Changes to a minibinder against LYR motif-containing protein 2

The target is LYR motif-containing protein 2 from Panpulmonata.

Target sequence: MSYKTLKQFILRSEVLKLYRSFLRLSYKVEDKARRKELQYWIRSDFDSNKNHTEEEVIKMAISRGKLSLRELEQTIMIAK

Starting binder sequence: SKEEIEEEVSSLASSLFSIFVSLWSTMSPSERARALQTFKDILEFLSVAAPVLIEEAEEEEEEEEE

In silico complex, binder last:
């Protein structure tokens, strides 16, 4: 059994927490009709095998993701 | 399992993208530029999150084999 560093467990937990926050927000929208237009663009990103396993890259992505979550929430509130 | 997670992440990105699409026609040019940047940052995060989700699922599968 290999032991991961405490930093890696904390980062992993923060990634999963933020991901769940985006999931919760997506349930509020409930729009299914446009997924196919976006899927080709998203698949291209994943097919490039952009693995962001470096700690600093992950920290930056989490920080920007938290700001993006707040901006998206504000955008939805304005649309109401 | 890896393929399932990738599809789940893609579906989430699509749902979030549809928010911007539905509002696009009401946005000013500066709001559109900000929305594109916001969505780019979301995709960057999801690209980081997908490997973490896949690693978690693979670790669970290895534990079940025993």

All structures here are predicted, and every outcome is computed from them rather than measured.

Design 1 makes the changes S10→P/S14→A/S47→K in the starting binder and ranks far better. In helix 1, P10 rests against target I42, which the serine only grazed, while A14 draws back from target R35 and L38. In helix 2, K47 keeps the contact with target F46 and adds a salt bridge to D45. The nonpolar contact and the charge pair may both contribute. This design becomes the parent, on which further changes are made.

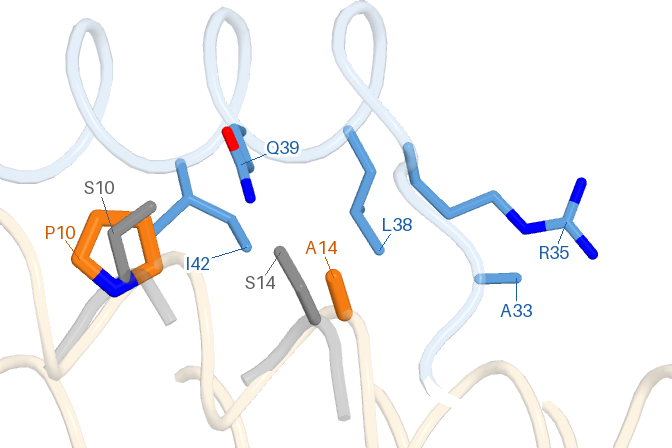
S14→A and S10→P near target R35, L38, Q39 and I42, with old side chains gray, new ones orange and target residues blue. Only one of the repeated predictions is pictured each time, with dashes for its possible hydrogen bonds; the discussion ignores those that don't recur across predictions.

Design 2, F17→R/S18→W, ranks far worse than the parent and is dropped. In the parent, F17 lies against target L38, and S18 skims target V29, D31 and A33. The variant cannot be placed reliably, so its contacts are unknown. A charge next to a leucine could be unfavorable, as could the bulk of tryptophan.

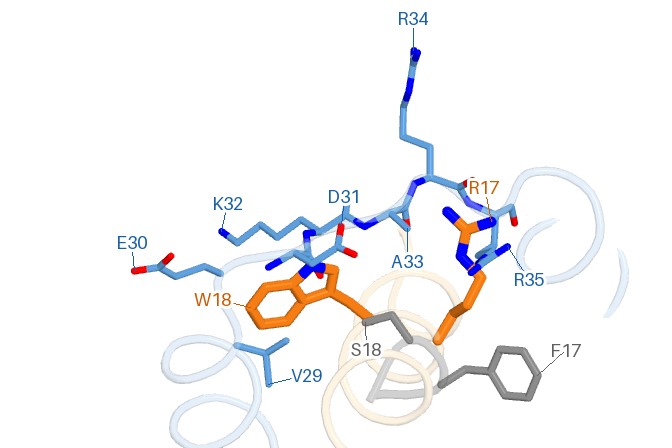
S18→W and F17→R laid onto the parent's pose, beside target V29 through R35.

Design 3 carries S15→A/S18→L/T26→K/E56→M, which is expected to help. Both serines made only marginal contact. Now A15 fits against target S26, V29 and R35, and L18 reaches target V29, R34, R35 and L38. K26 just brushes target A79, while M56 stays against target R12 and L16 but gives up a salt bridge to R12. Better nonpolar coverage by helix 1 is a plausible cause, although binder E7 and S11 also gain hydrogen bonds to target Q39 and R35, respectively. All four changes carry forward.

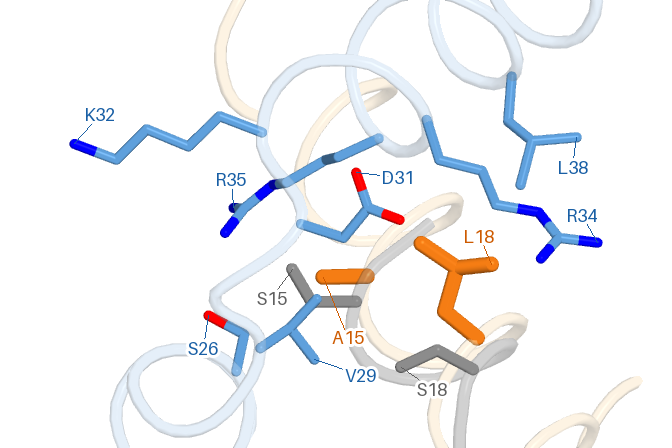
S18→L and S15→A with target S26, V29, R34, R35 and L38.

With S11→W/K26→T/E59→D, design 4 ranks worse. W11 leans on target R35 and Q39 but lacks the serine's hydrogen bonds to R35. The shorter D59 keeps the salt bridge to target R12 and loses the one to K4, while position 26 remains peripheral. The lost polar interactions may outweigh whatever the large ring adds. The parent stays.

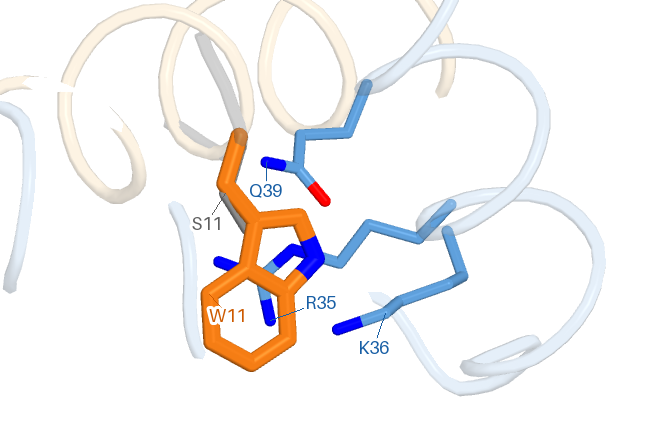
S11→W beside target R35, K36 and Q39.

In design 5, E6→Q/L18→E/V52→R is expected to hurt, and it is not kept. E18 forms a salt bridge to target R35 but abandons the leucine's contacts with target V29, R34 and L38. R52 hydrogen-bonds to the backbone of target T53 and still meets I58, but leaves R12 and V15. Position 6 had little contact to lose. At both 18 and 52, a new polar link seems a poor trade for nonpolar packing.

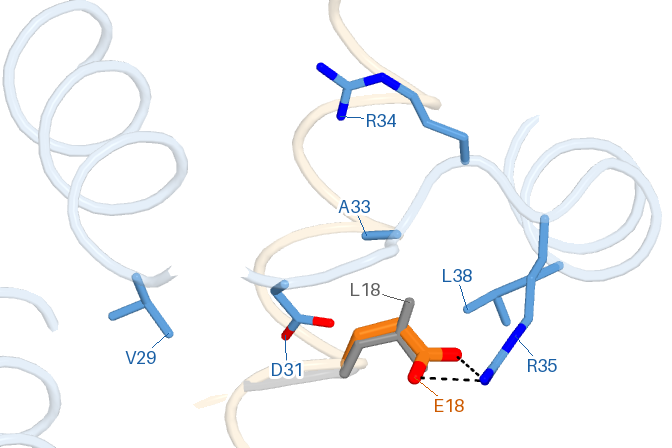
L18→E among target V29, R34, R35 and L38.

Design 6, A14→I/A15→W/K26→V, ranks far worse and is discarded. No dependable binding pose emerges. The parent's A14 sits against target R35, L38 and Q39, and its A15 against target S26, V29 and R35. Where a methyl group already reaches the target, much larger side chains probably lack room.

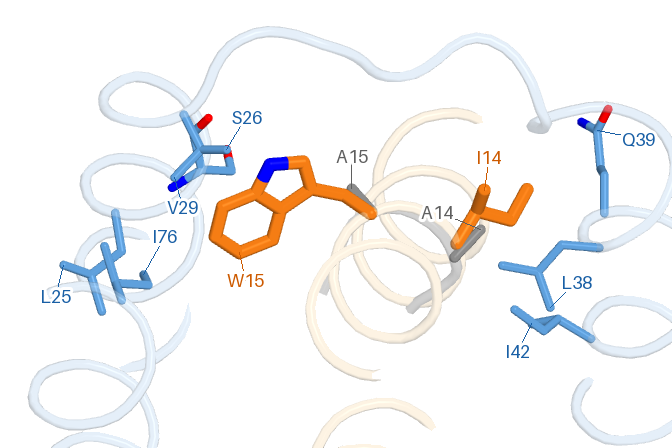
A15→W and A14→I with target L25, S26, V29, L38, Q39 and I42.

Design 7 combines S11→V/A14→I and is expected to hurt greatly. I14 adds target I42 to the alanine's contacts, but V11, which has no hydroxyl, loses the hydrogen bonds to target R35. Binder A15 also parts from R35, and the backbone of binder E7 no longer bonds to target Q39. The branched side chains may hold helix 1 away from this surface. Neither change is kept.

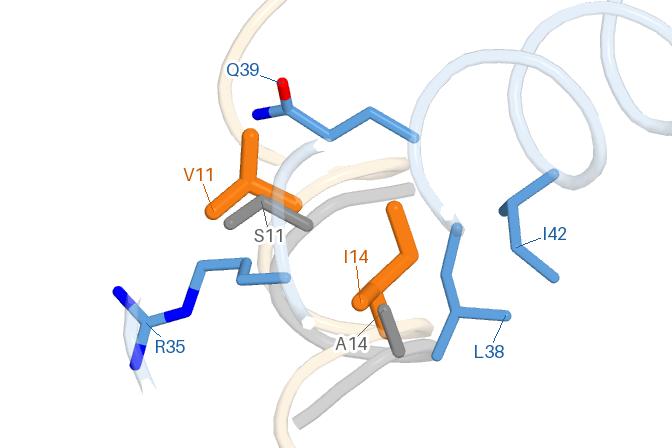
A14→I and S11→V facing target R35, L38, Q39 and I42.

L12→F/F45→I, in design 8, ranks far worse, leaving the parent in place. The prediction settles on no trustworthy arrangement of the chains. In the parent, L12 touches target Y19, F22 and L23, while F45 spans target V15, L18, Y19, F22, A61 and I62. Isoleucine may underfill that broad hydrophobic site, and a ring at 12 may crowd its neighbors.

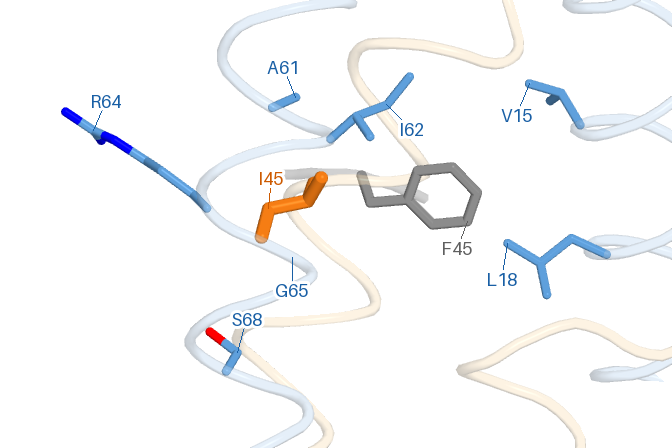
F45→I amid target V15, L18, A61, I62 and G65.

Design 9 introduces P10→T/L12→P/K47→L, a set expected to hurt badly. Its placement is too uncertain to read contacts from. Leucine cannot reproduce the salt bridge from K47 to target D45, and proline at 12 could distort helix 1 where it meets target Y19, F22 and L23. The parent's P10, against target I42 and R43, is replaced too, so the cause is unresolved. The set is dropped.

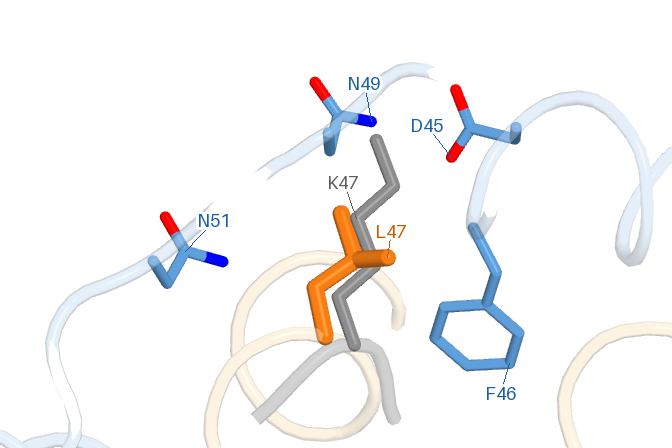
K47→L near target D45, F46, N49 and N51.

Design 10, L12→V/L23→A/E31→Q, ranks better and becomes the parent. V12 retains target Y19, F22 and L23 and adds S26. A23 meets target I78 and A79 instead of T75 and A79, and Q31 stays at the fringe. Binder L16 gains target L25, and binder L16 and I19 both regain target L72. Smaller side chains may let helix 1 seat more closely.

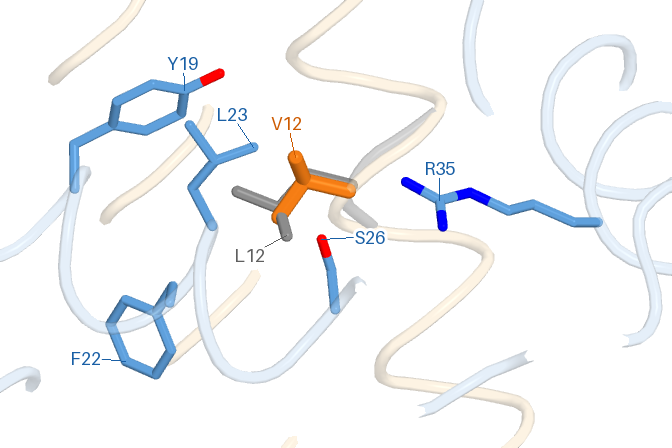
L12→V with target Y19, F22, L23 and S26.

For design 11, V9→F/F45→L gives a far worse ranking. F9 touches the same target residues as the valine, Y19 and F46. L45 holds on to target L18, F22 and A61 but loses V15, Y19 and I62, and binder V12 also loses Y19. Together with design 8, this suggests that the site suits an aromatic ring at 45, though neither design changes it alone. The parent stands.

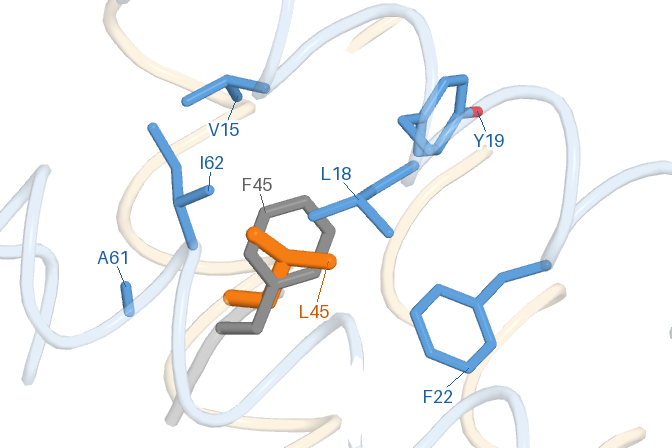
F45→L surrounded by target V15, L18, Y19, F22, A61 and I62.

Design 12 brings P51→S/L53→M, which is expected to help. S51, like the proline, is only in glancing contact, and M53 covers target L16 and Y19 as the leucine did, so these contacts explain little. Elsewhere, binder A49 and A50 gain target Y19 and F46, respectively, and binder E6 pairs with target R43. Removing a proline may let helix 2 settle more favorably. Both changes are kept.

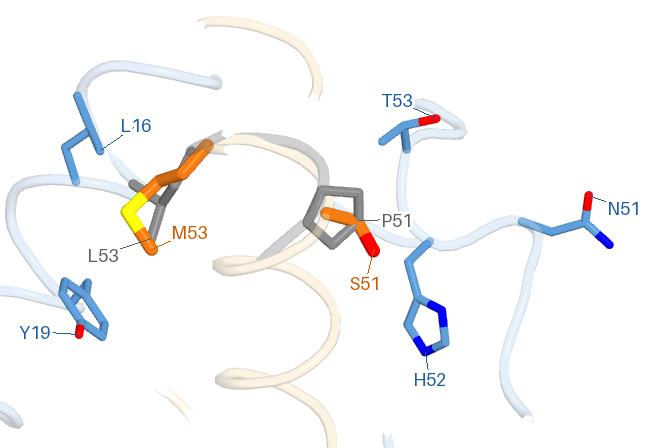
L53→M and P51→S with target L16, Y19, N51, H52 and T53.

Design 13, P10→V/R34→H/T38→F, ranks worse and is set aside. V10 touches more of the target, adding Q39 and I42, yet binder E7 and S11 lose interactions with Q39. H34 gives up the arginine's salt bridge to target E71. F38 stays on target S68 and E71 and adds a backbone hydrogen bond to S68. The losses around Q39 and E71 may outweigh the gains.

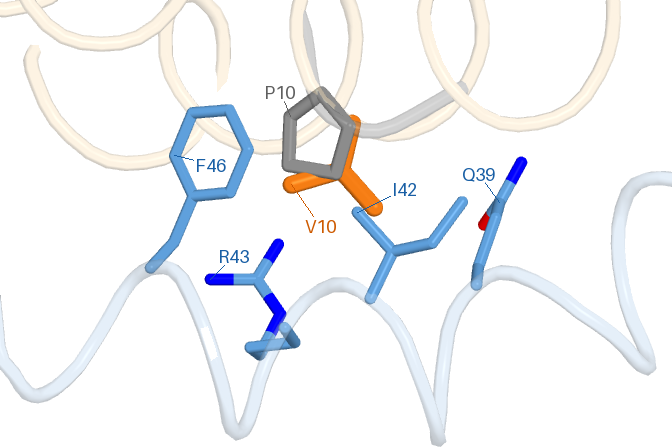
P10→V against target Q39, I42, R43 and F46.

The pair E6→R/A50→Q in design 14 ranks better and carries forward. The direct contacts do not show why: R6 loses the glutamate's salt bridge to target R43, and Q50 lies on target F46 as the alanine did. Small shifts elsewhere may matter, since binder E8 regains packing with target Y19, P10 regains target I42, and S51 forms a hydrogen bond to target N49.

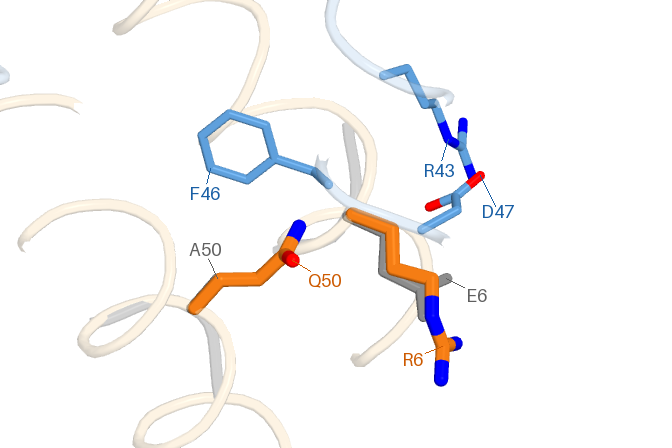
E6→R and A50→Q near target R43, F46 and D47.

Design 15, S22→N/V48→I, ranks about level with the parent, which is retained. Either side chain at 22 merely grazes target A79. I48 keeps target A61 and exchanges I58 for V57, apparently an even trade of hydrophobic contacts.

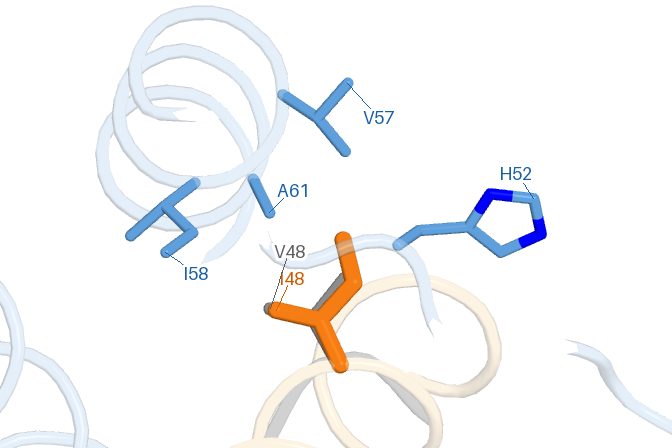
V48→I beside target H52, V57, I58 and A61.

In design 16, V12→I/L18→S/Q31→E is expected to hurt. I12 keeps target Y19 and L23 but loses F22. S18 only skims target V29, where the leucine covered target V29, R34, R35 and L38, and E31 loses a faint contact with target I78. Thinner packing along helix 1 is the likely cost, consistent with the gain when L18 arrived in design 3. None of these changes is adopted.

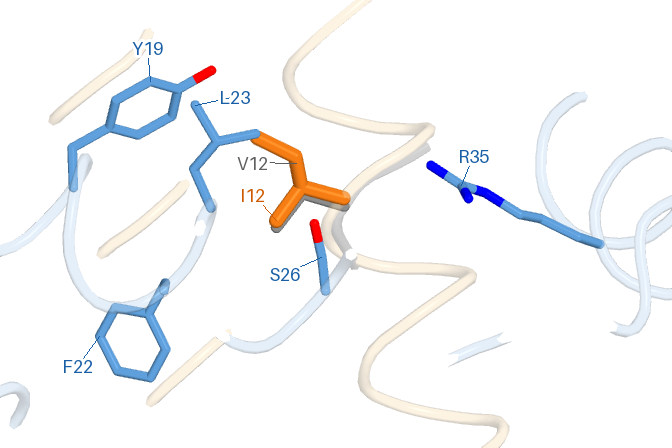
V12→I with target Y19, F22, L23 and S26.

With A15→T/A49→E, design 17 ranks far worse and is dropped. The modelled complex is too uncertain to interpret. In the parent, A15 nestles against target S26, V29 and R35, and A49 against target Y19. Even threonine may be too large for the first site, while glutamate may bury a charge at the second.

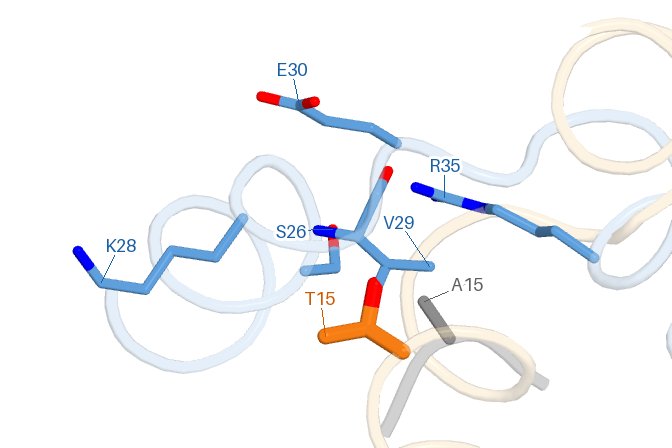
A15→T laid onto the parent's pose, near target S26, V29 and R35.

Design 18, P10→L/S51→A, ranks worse, so the parent is unchanged. L10 adds target Q39 to the proline's contacts, but binder E7 loses its backbone hydrogen bond to that residue, as it did alongside V10. A51 touches target H52 and loses the serine's hydrogen bond to N49. Either lost bond could contribute.

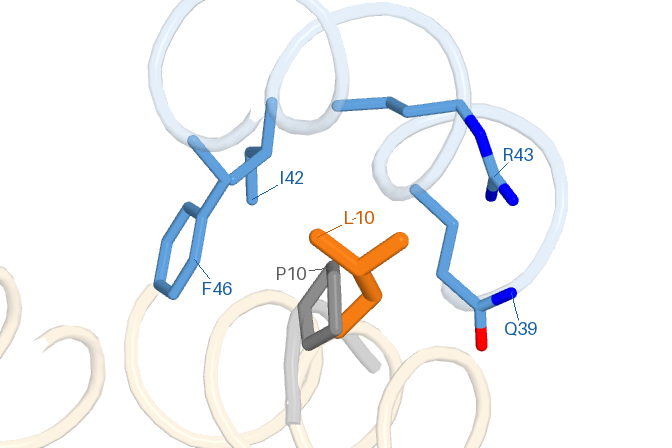
P10→L facing target Q39, I42, R43 and F46.

The best overall is design 14, which ranks far better than the start and has a confidently predicted interface. It carries E6→R/S10→P/L12→V/S14→A/S15→A/S18→L/L23→A/T26→K in helix 1 and E31→Q/S47→K/A50→Q/P51→S/L53→M/E56→M in helix 2.

Final binder sequence: SKEEIREEVPSVAAALFLIFVSAWSKMSPSQRARALQTFKDILEFLKVAQSVMIEMAEEEEEEEEE

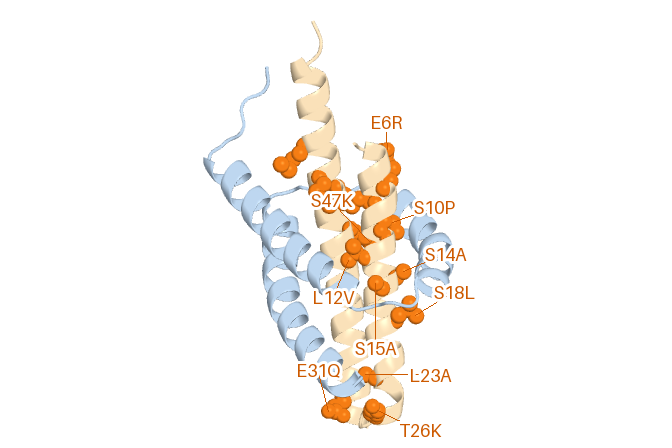
The whole final complex, with the target pale blue, the binder pale orange and side chains that differ from the start as orange spheres.

The predictions favor a binder that fits small side chains tightly to this target and keeps larger hydrophobic ones for particular sites. Because the changes came in groups, each preference is an inference. Along helix 1, they favor proline at 10 against target I42, R43 and F46, serine at 11 to hydrogen-bond with target R35, and a compact valine at 12 on target Y19, F22 and L23. Alanine suits 14 and 15, and leucine at 18 covers target V29 and L38. Binder L16, I19 and F20, never varied, extend the nonpolar face to target L72.

Along helix 2, the predictions favor phenylalanine at 45 in the hydrophobic site around target Y19 and F22, supported by nonpolar residues at 48, 49, 52 and 53. Valine and isoleucine appear equally acceptable at 48. Around this core, binder R34, K47 and E59 pair with target E71, D45 and R12, respectively, and S51 hydrogen-bonds to target N49.

The predictions disfavor added bulk at binder positions 10, 11, 12, 14 and 15, charges at 17, 18, 49 and 52, and loss of the ring at 45. An extra contact is not expected to help when it comes at the cost of the hydrogen bonds to target R35 and Q39.